# Tuning a helical minibinder against the Veg protein

The starting design is a helical minibinder of 92 residues, and its target is the Veg protein from Clostridia.

Target sequence: MICKSDIANLKTDIFEKVGQKIIIKGSLGRSKAFTKEATIEKAYPNIFVVRYEENNSNVTYSYTDVLTRTVEVEVFDGTSYSPLIPPPVESKRKKHILNSSVNTQMNTVVV

Starting binder: QVEQMSDRIILATGEQYARKMERWERAGNVEEQARREAALLDEENIRFMEAVQRAFARLLRRTGLDRSRRYRRYERLVRDHVRVMRRAFDEQ

Structure prediction before any mutation:
């Protein structure tokens, strides 16, 4: 469950990571996705700014864009990339309890 | 804090609001998404978004970008995005 304290924690994290390399993943719509290399250029109280490596352009994101997983961000720690926020926990499925398509549809509600 | 943002960042922020609104419209879930995101905001956040909308509109007129079909569309999308977010915020 996402709450307002998650915004404060994410903001602190991003402020500390200004200057670091990231990978941003998101949707372009119509089943299209993008993956871009960028750098966290600047952080503000309500938004943060990244610089895309491919064209050196600035794009801004809100902290809610990350928390709702509208975009997914991975941060380089000098050795490898890891997710900025924990990946979603998949629910265990009991194969003998539920086989309904309705239940499957309900499992995709929150992002 | 919008007054501390450069024109370049104001433009980029408005464009991001516009692209988000476009995605919500295309998916047909504008009200659902606005409610979900507004639940994470406080009054200062929503006022910030409203300030960005005004700054974006002023920037487009000052630079002449408002003559572009692309940026006229973005201006509509930003305005609509901020309105739906304010409505959702007030209704919670």
């Amino acid at each position: 469950m996402i709450c307002k304290s998650d915004i404060a924690n994410l903001k602190t994290d991003i402020f500390e990571k200004v200057g670091q390399k990231i990978i941003i993943k998101g949707s372009l719509g119509r089943s299209k996705a993008f993956t871009k290399e960028a750098t966290i250029e600047k952080a503000y109280p309500n938004i943060f700014v990244v610089r895309y490596e491919e064209n050196n352009s600035n794009v801004t994101y809100s902290y809610t864009d990350v928390l709702t997983r509208t975009v997914e961000v991975e941060v380089f720690d000098g050795t490898s990339y890891s997710p900025l926020i924990p990946p979603p926990v998949e629910s265990k499925r009991k194969k003998h309890i539920l086989n309904s398509s309705v239940n499957t549809q309900m499992n995709t509600v929150v992002v | 804090q919008v007054e501390q943002m450069s024109d370049r960042i104001i433009l980029a922020t408005g464009e991001q609001y516009a692209r988000k609104m476009e995605r919500w419209e295309r998916a047909g879930n504008v009200e659902e998404q606005a409610r979900r995101e507004a639940a994470l905001l406080d009054e200062e956040n929503i006022r910030f978004m409203e300030a960005v909308q005004r700054a974006f509109a002023r920037l487009l007129r000052r630079t002449g970008l408002d003559r572009s079909r692309r940026y006229r569309r973005y201006e509509r999308l930003v305005r609509d995005h901020v309105r739906v977010m304010r409505r959702a915020f007030d209704e919670q």

The binder's first helix lies across the target's strands, with Ile9 against target Val49, Thr13 hydrogen-bonded to target Thr60, and Lys20 forming a salt bridge with target Asp65. On the second helix, Leu40 rests on target Ile2, Cys3 and Thr64. The third helix brings Phe48 against target Asn46 and Ile47.

All structures and binding effects here are computed, and would need experiments to confirm them. Each mutant is built on the best design so far, the template, and compared with it.

## I9Q

Problem: Does I9Q reduce binding to the target?

Solution: Yes, predicted binding falls sharply. Ile9 sits against target Val49, and with glutamine the model finds no reliable placement for the binder. This template may depend on that hydrophobic contact to stay seated.

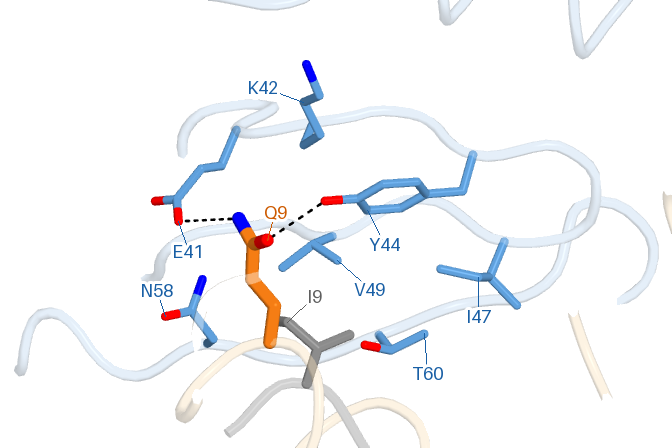
I9Q near target Glu41, Tyr44 and Val49, with the old side chain in gray, the new one in orange and target residues in blue. These views use one predicted model apiece and draw its polar contacts as dashes; the description keeps to bonds found in a majority of the models.

## F48S

Problem: Does F48S compromise recognition of the target?

Solution: Yes, modelled recognition suffers. Phe48 covers target Asn46 and Ile47, whereas serine reaches only Asn46, and the binder shifts. A small polar group is probably a poor substitute for a ring beside the hydrophobic Ile47.

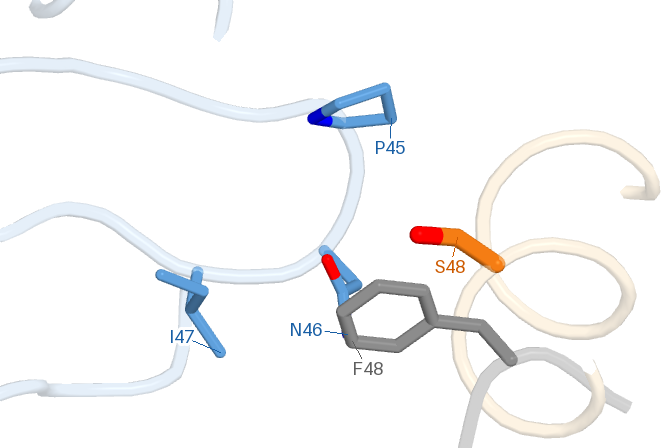
F48S beside target Pro45, Asn46 and Ile47.

## K20S

Problem: Does K20S weaken or strengthen the association with the target?

Solution: It greatly weakens the predicted association. The salt bridge to target Asp65 disappears, and the short serine finds no lasting partner. The binder also moves, and its Arg36 and Glu37 leave target Thr68.

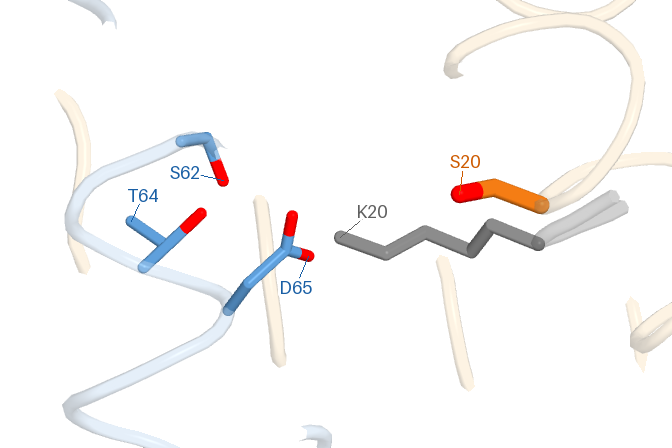
K20S near target Ser62, Thr64 and Asp65.

## R26N and L41D

Problem: Is binding impaired by R26N with L41D?

Solution: No, predicted binding is about the same, and the template stays. Binder position 26 has no steady contact either way. Loop position 41 hydrogen-bonds to target Lys4 through its backbone, which aspartate does too. Binder Arg36 and Glu37 again leave target Thr68, suggesting that those contacts are dispensable.

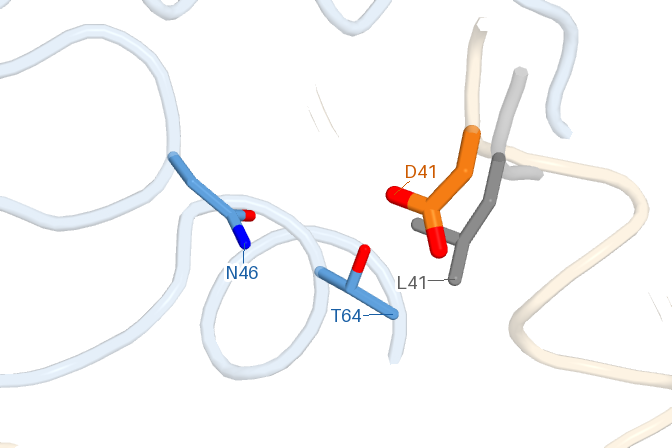
L41D with target Asn46 and Thr64.

## Q16L and R23E

Problem: Does Q16L with R23E reduce binding?

Solution: Yes, computed binding drops steeply. Gln16 rests on target Tyr61, while leucine lies against target Thr60 and Ser62 in a shifted pose. Binder Thr13 loses its hydrogen bond to Thr60, and position 23 gives up a faint contact with target Thr70. Leucine may suit this hydroxyl-rich patch poorly, though the charge reversal could also contribute.

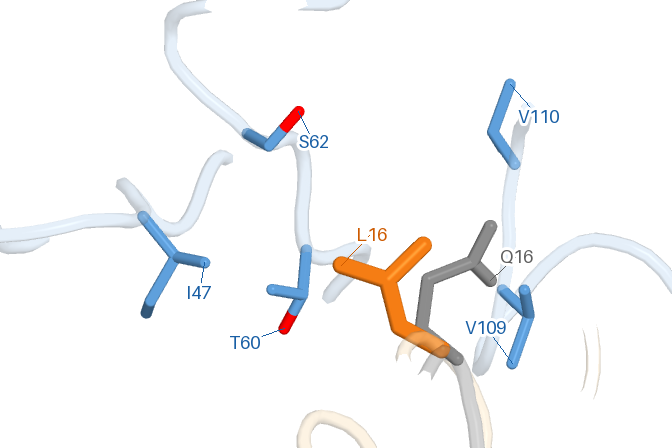
Q16L near target Thr60 and Ser62, with the old binder laid onto the new pose.

## L40K

Problem: Does L40K compromise recognition?

Solution: Yes, severely: the prediction no longer settles on a bound arrangement. Leu40 nestles against target Ile2, Cys3 and Thr64. Lysine would bring a charge into this largely nonpolar spot, close to target Lys4, which probably explains the loss.

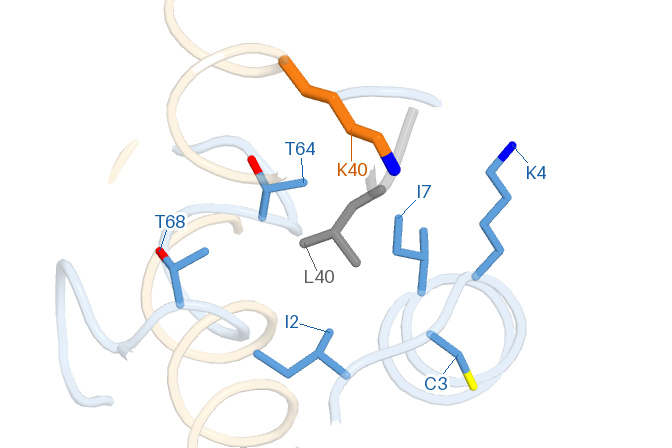
L40K near target Ile2, Cys3, Lys4 and Thr64, overlaid on the template's pose.

## L41F and D42F

Problem: Do L41F and D42F weaken or strengthen the association?

Solution: They weaken it greatly in the model, leaving no trustworthy pose. In the template, the Leu41 backbone bonds to target Lys4 and Asp42 grazes the same residue. Adjacent aromatic rings may crowd or reshape this binder loop, but their effects cannot be separated.

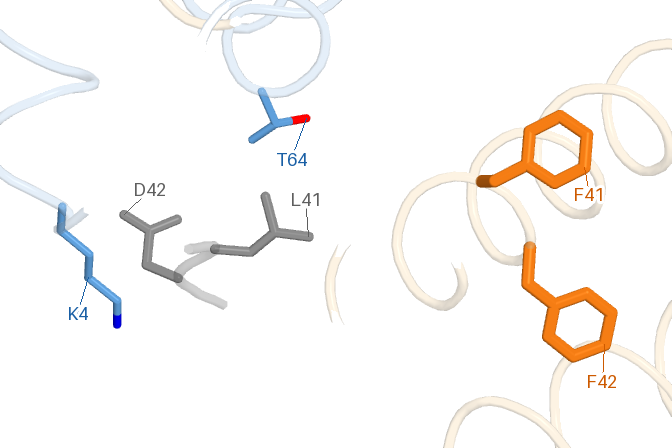
L41F and D42F near target Lys4 and Thr64, overlaid on the template's pose.

## R36D and L41V

Problem: Is binding impaired by R36D with L41V?

Solution: Yes, predicted binding is impaired. Valine keeps the backbone bond to target Lys4, while aspartate loses Arg36's hold on target Thr68. That hold was lost harmlessly before, so the contacts do not explain the decline well, and either mutation could be responsible.

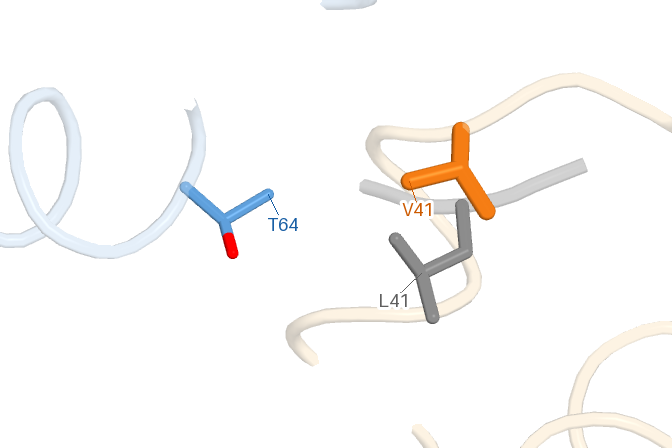
L41V with target Thr64.

## Q16H

Problem: Does Q16H reduce binding?

Solution: No, it increases predicted binding and becomes the template. Gln16 simply leans on target Tyr61. Histidine lies against both Tyr61 and Thr60, and hydrogen-bonds to Ser62 and the Thr60 backbone. A flat ring with polar nitrogens seems well matched to this strand. Further along the helix, binder Ile9 gains contact with target Tyr44, and Ala12 with target Asn58.

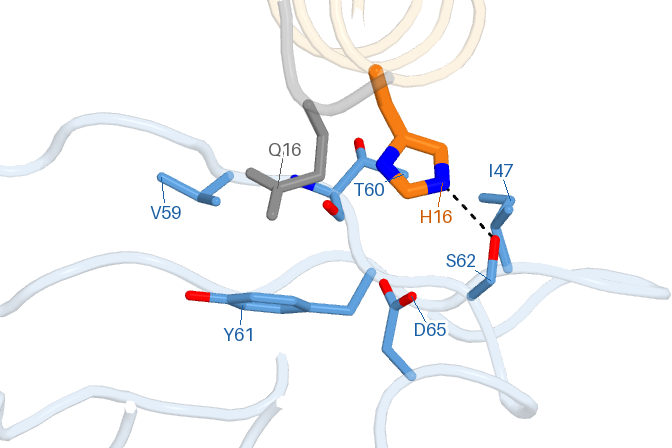
Q16H beside target Thr60, Tyr61 and Ser62.

## E44D

Problem: Does E44D compromise recognition?

Solution: No, modelled recognition is essentially unaffected, and the template stays. Binder Glu44 only brushes target Pro45, so the shorter aspartate, which makes no steady contact, probably has little to lose.

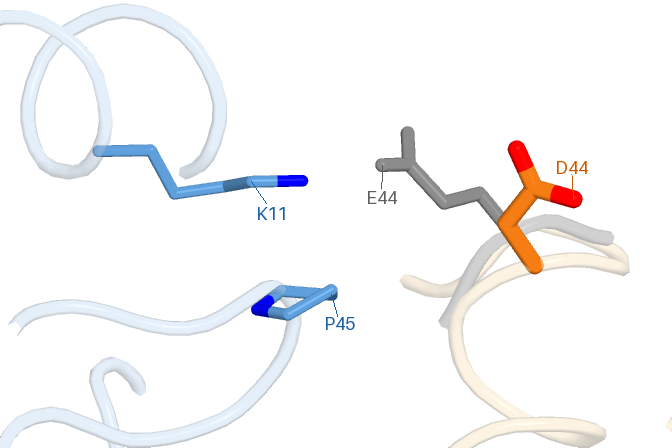
E44D near target Lys11 and Pro45.

## K20P

Problem: Does K20P weaken or strengthen the association?

Solution: It weakens the computed association considerably. Lys20's hydrogen bond to target Ser62 goes, as does the one from binder His16 to that serine. Proline lacks a backbone NH and may distort the helix that carries the histidine. A new salt bridge from binder Glu44 to target Lys11 does not compensate.

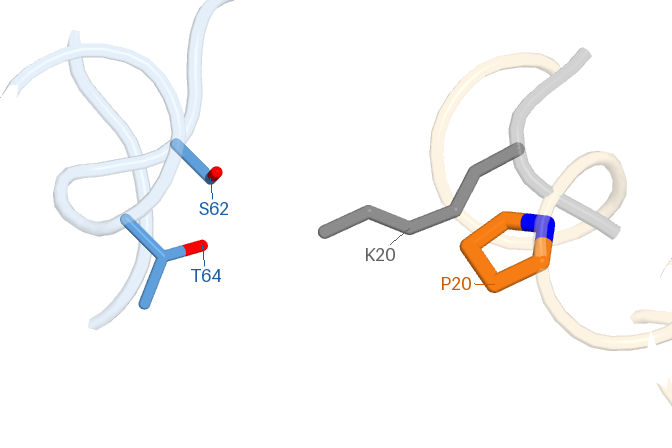
K20P near target Ser62 and Thr64.

## E37D

Problem: Is binding impaired by E37D?

Solution: Yes, predicted binding is heavily impaired, and no dependable pose emerges. Binder Glu37 only skims target Thr64, so the contacts leave a loss this large unexplained. Aspartate's shorter reach and lower helix propensity are possible causes.

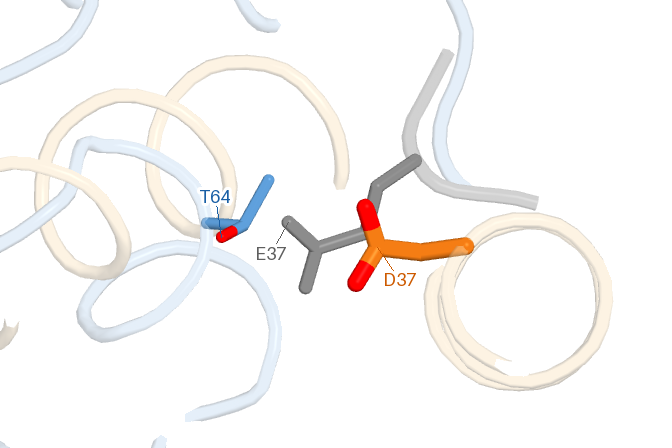
E37D near target Thr64, overlaid on the template's pose.

## I9Q on the His16 template

Problem: Does I9Q reduce binding in this setting?

Solution: No, it increases predicted binding and is carried forward. Glutamine keeps isoleucine's contacts with target Tyr44 and Val49, and its amide adds hydrogen bonds to target Glu41 and Tyr44.

The same mutation fares very badly in the starting design, and the only sequence difference is His16. Plausibly, the histidine steadies the helix enough for glutamine to reach its polar partners.

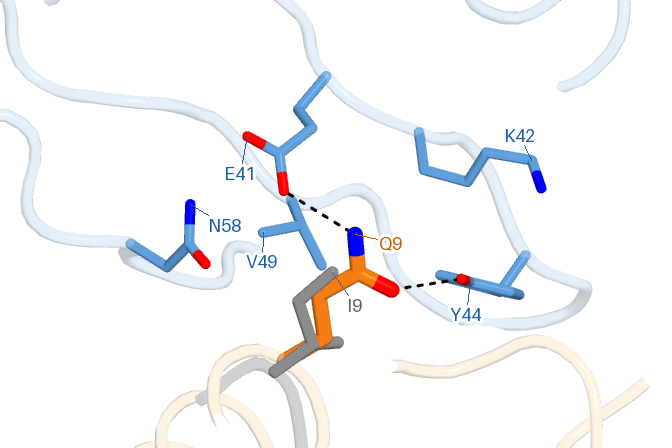
I9Q among target Glu41, Tyr44 and Val49.

## E15R and K20L

Problem: Does E15R with K20L compromise recognition?

Solution: No, modelled recognition improves, and both mutations join the template. Arg15 lightly touches target Asn58, where glutamate had no steady contact. Leu20 gives up lysine's bonds to target Ser62 and Asp65 without replacing them, while binder Glu37 gains a hydrogen bond to target Thr64.

Neither mutation can be credited alone, but the salt bridge is evidently optional here. Leucine, like lysine, favors a helix more than serine or proline does, which could explain the mixed results at position 20.

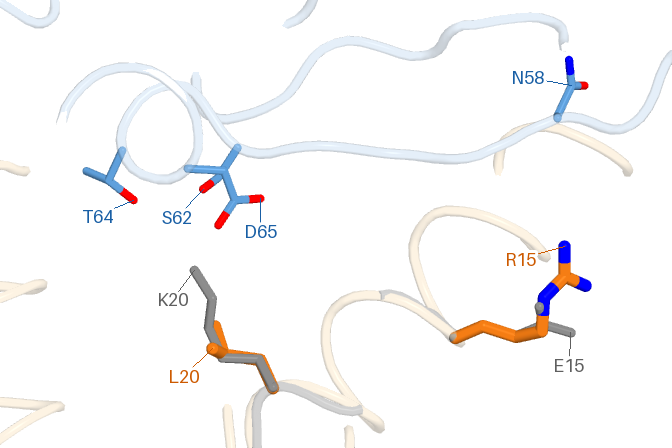
E15R and K20L with target Asn58, Ser62 and Asp65.

## A12S and A39D

Problem: Do A12S and A39D weaken or strengthen the association?

Solution: They do neither in the prediction, and are not kept. Binder Ser12 stays against target Asn58 and trades alanine's contact with Val59 for a hydrogen bond to Thr60. Binder position 39 grazes target Lys4 as before, and Glu37 loses its bond to target Thr64. The gains and losses may cancel.

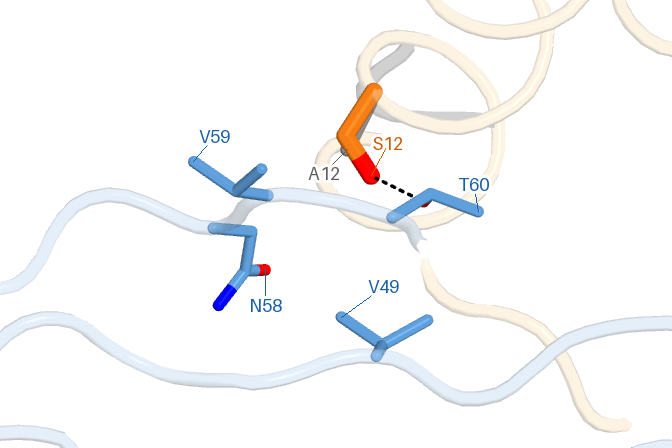
A12S near target Asn58, Val59 and Thr60.

## R8Q

Problem: Is binding impaired by R8Q?

Solution: No, computed binding is preserved, with no clear gain, so Arg8 stays. Both side chains lie along target Asn58. Arginine hydrogen-bonds to the backbone of target Asn56, while glutamine bonds to target Arg51, apparently an even exchange.

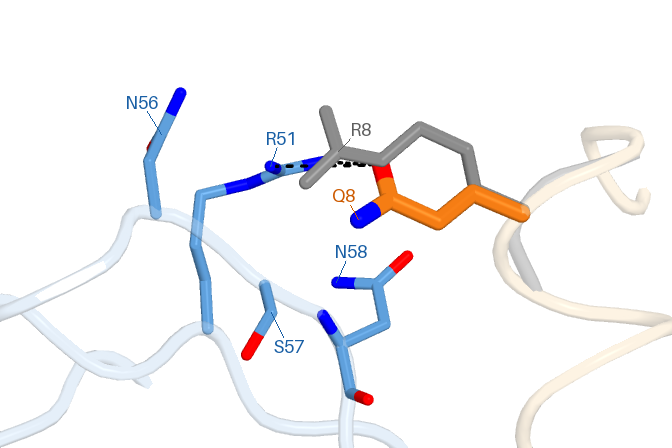
R8Q near target Arg51, Asn56 and Asn58.

## H16L

Problem: Does H16L reduce binding?

Solution: Yes, predicted binding is much lower. Leucine still touches target Thr60 and Tyr61, but its side chain cannot hydrogen-bond to the Thr60 backbone. Binder Gln9 also loses its bond to target Glu41, and Ala12 and Tyr17 slip off target Asn58 and Ile47. This supports the idea that His16 positions the whole helix.

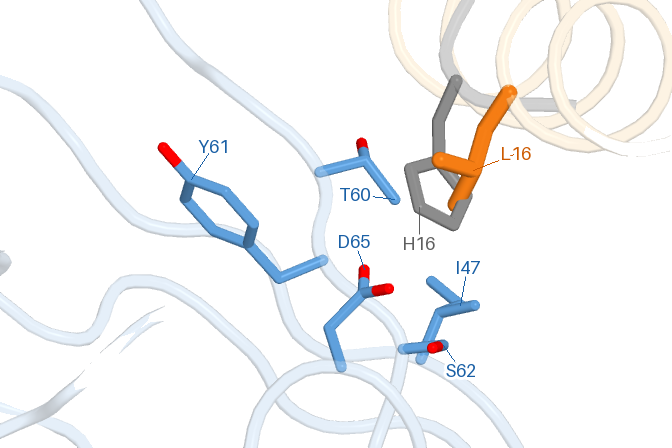
H16L beside target Thr60, Tyr61 and Ser62.

## What the target wants from a binder

The best design carries I9Q, E15R, Q16H and K20L. It is predicted to bind far better than the start, with a confidently modelled interface.

Final binder: QVEQMSDRQILATGRHYARLMERWERAGNVEEQARREAALLDEENIRFMEAVQRAFARLLRRTGLDRSRRYRRYERLVRDHVRVMRRAFDEQ

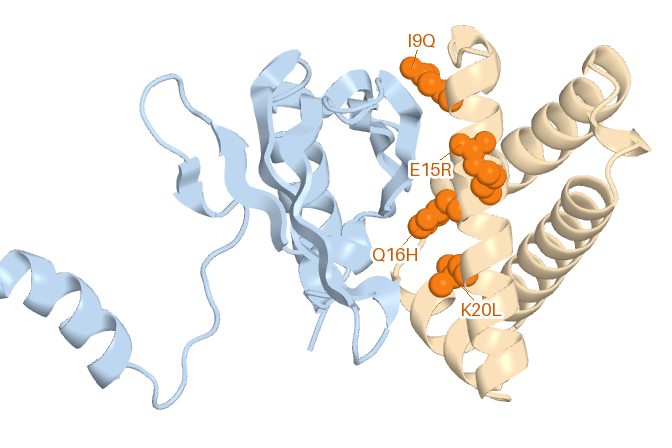
The final complex, with the target in pale blue, the binder in pale orange and the mutated side chains as orange spheres.

The predictions favor a first helix that both fits against the target's strands and hydrogen-bonds to them. Histidine at binder position 16, against target Thr60 and Tyr61, is central, with Thr13 also bonding to Thr60. Glutamine at position 9 reaches target Glu41 and Tyr44, but is favored only with His16 in place. Position 8 accepts either arginine or glutamine, and position 20 appears to suit a helix-forming residue, with leucine favored in the company of Arg15.

Elsewhere, the models favor hydrophobic side chains at binder Leu40, against target Ile2 and Cys3, and at Phe48, against target Tyr44, Pro45 and Ile47. They also favor keeping binder Glu37 beside target Thr64, and a loop whose backbone at position 41 can reach target Lys4.

The binder changes they disfavor are leucine at 16, serine or proline at 20, aspartate at 37, lysine at 40, serine at 48, paired phenylalanines at 41 and 42, and R36D combined with L41V.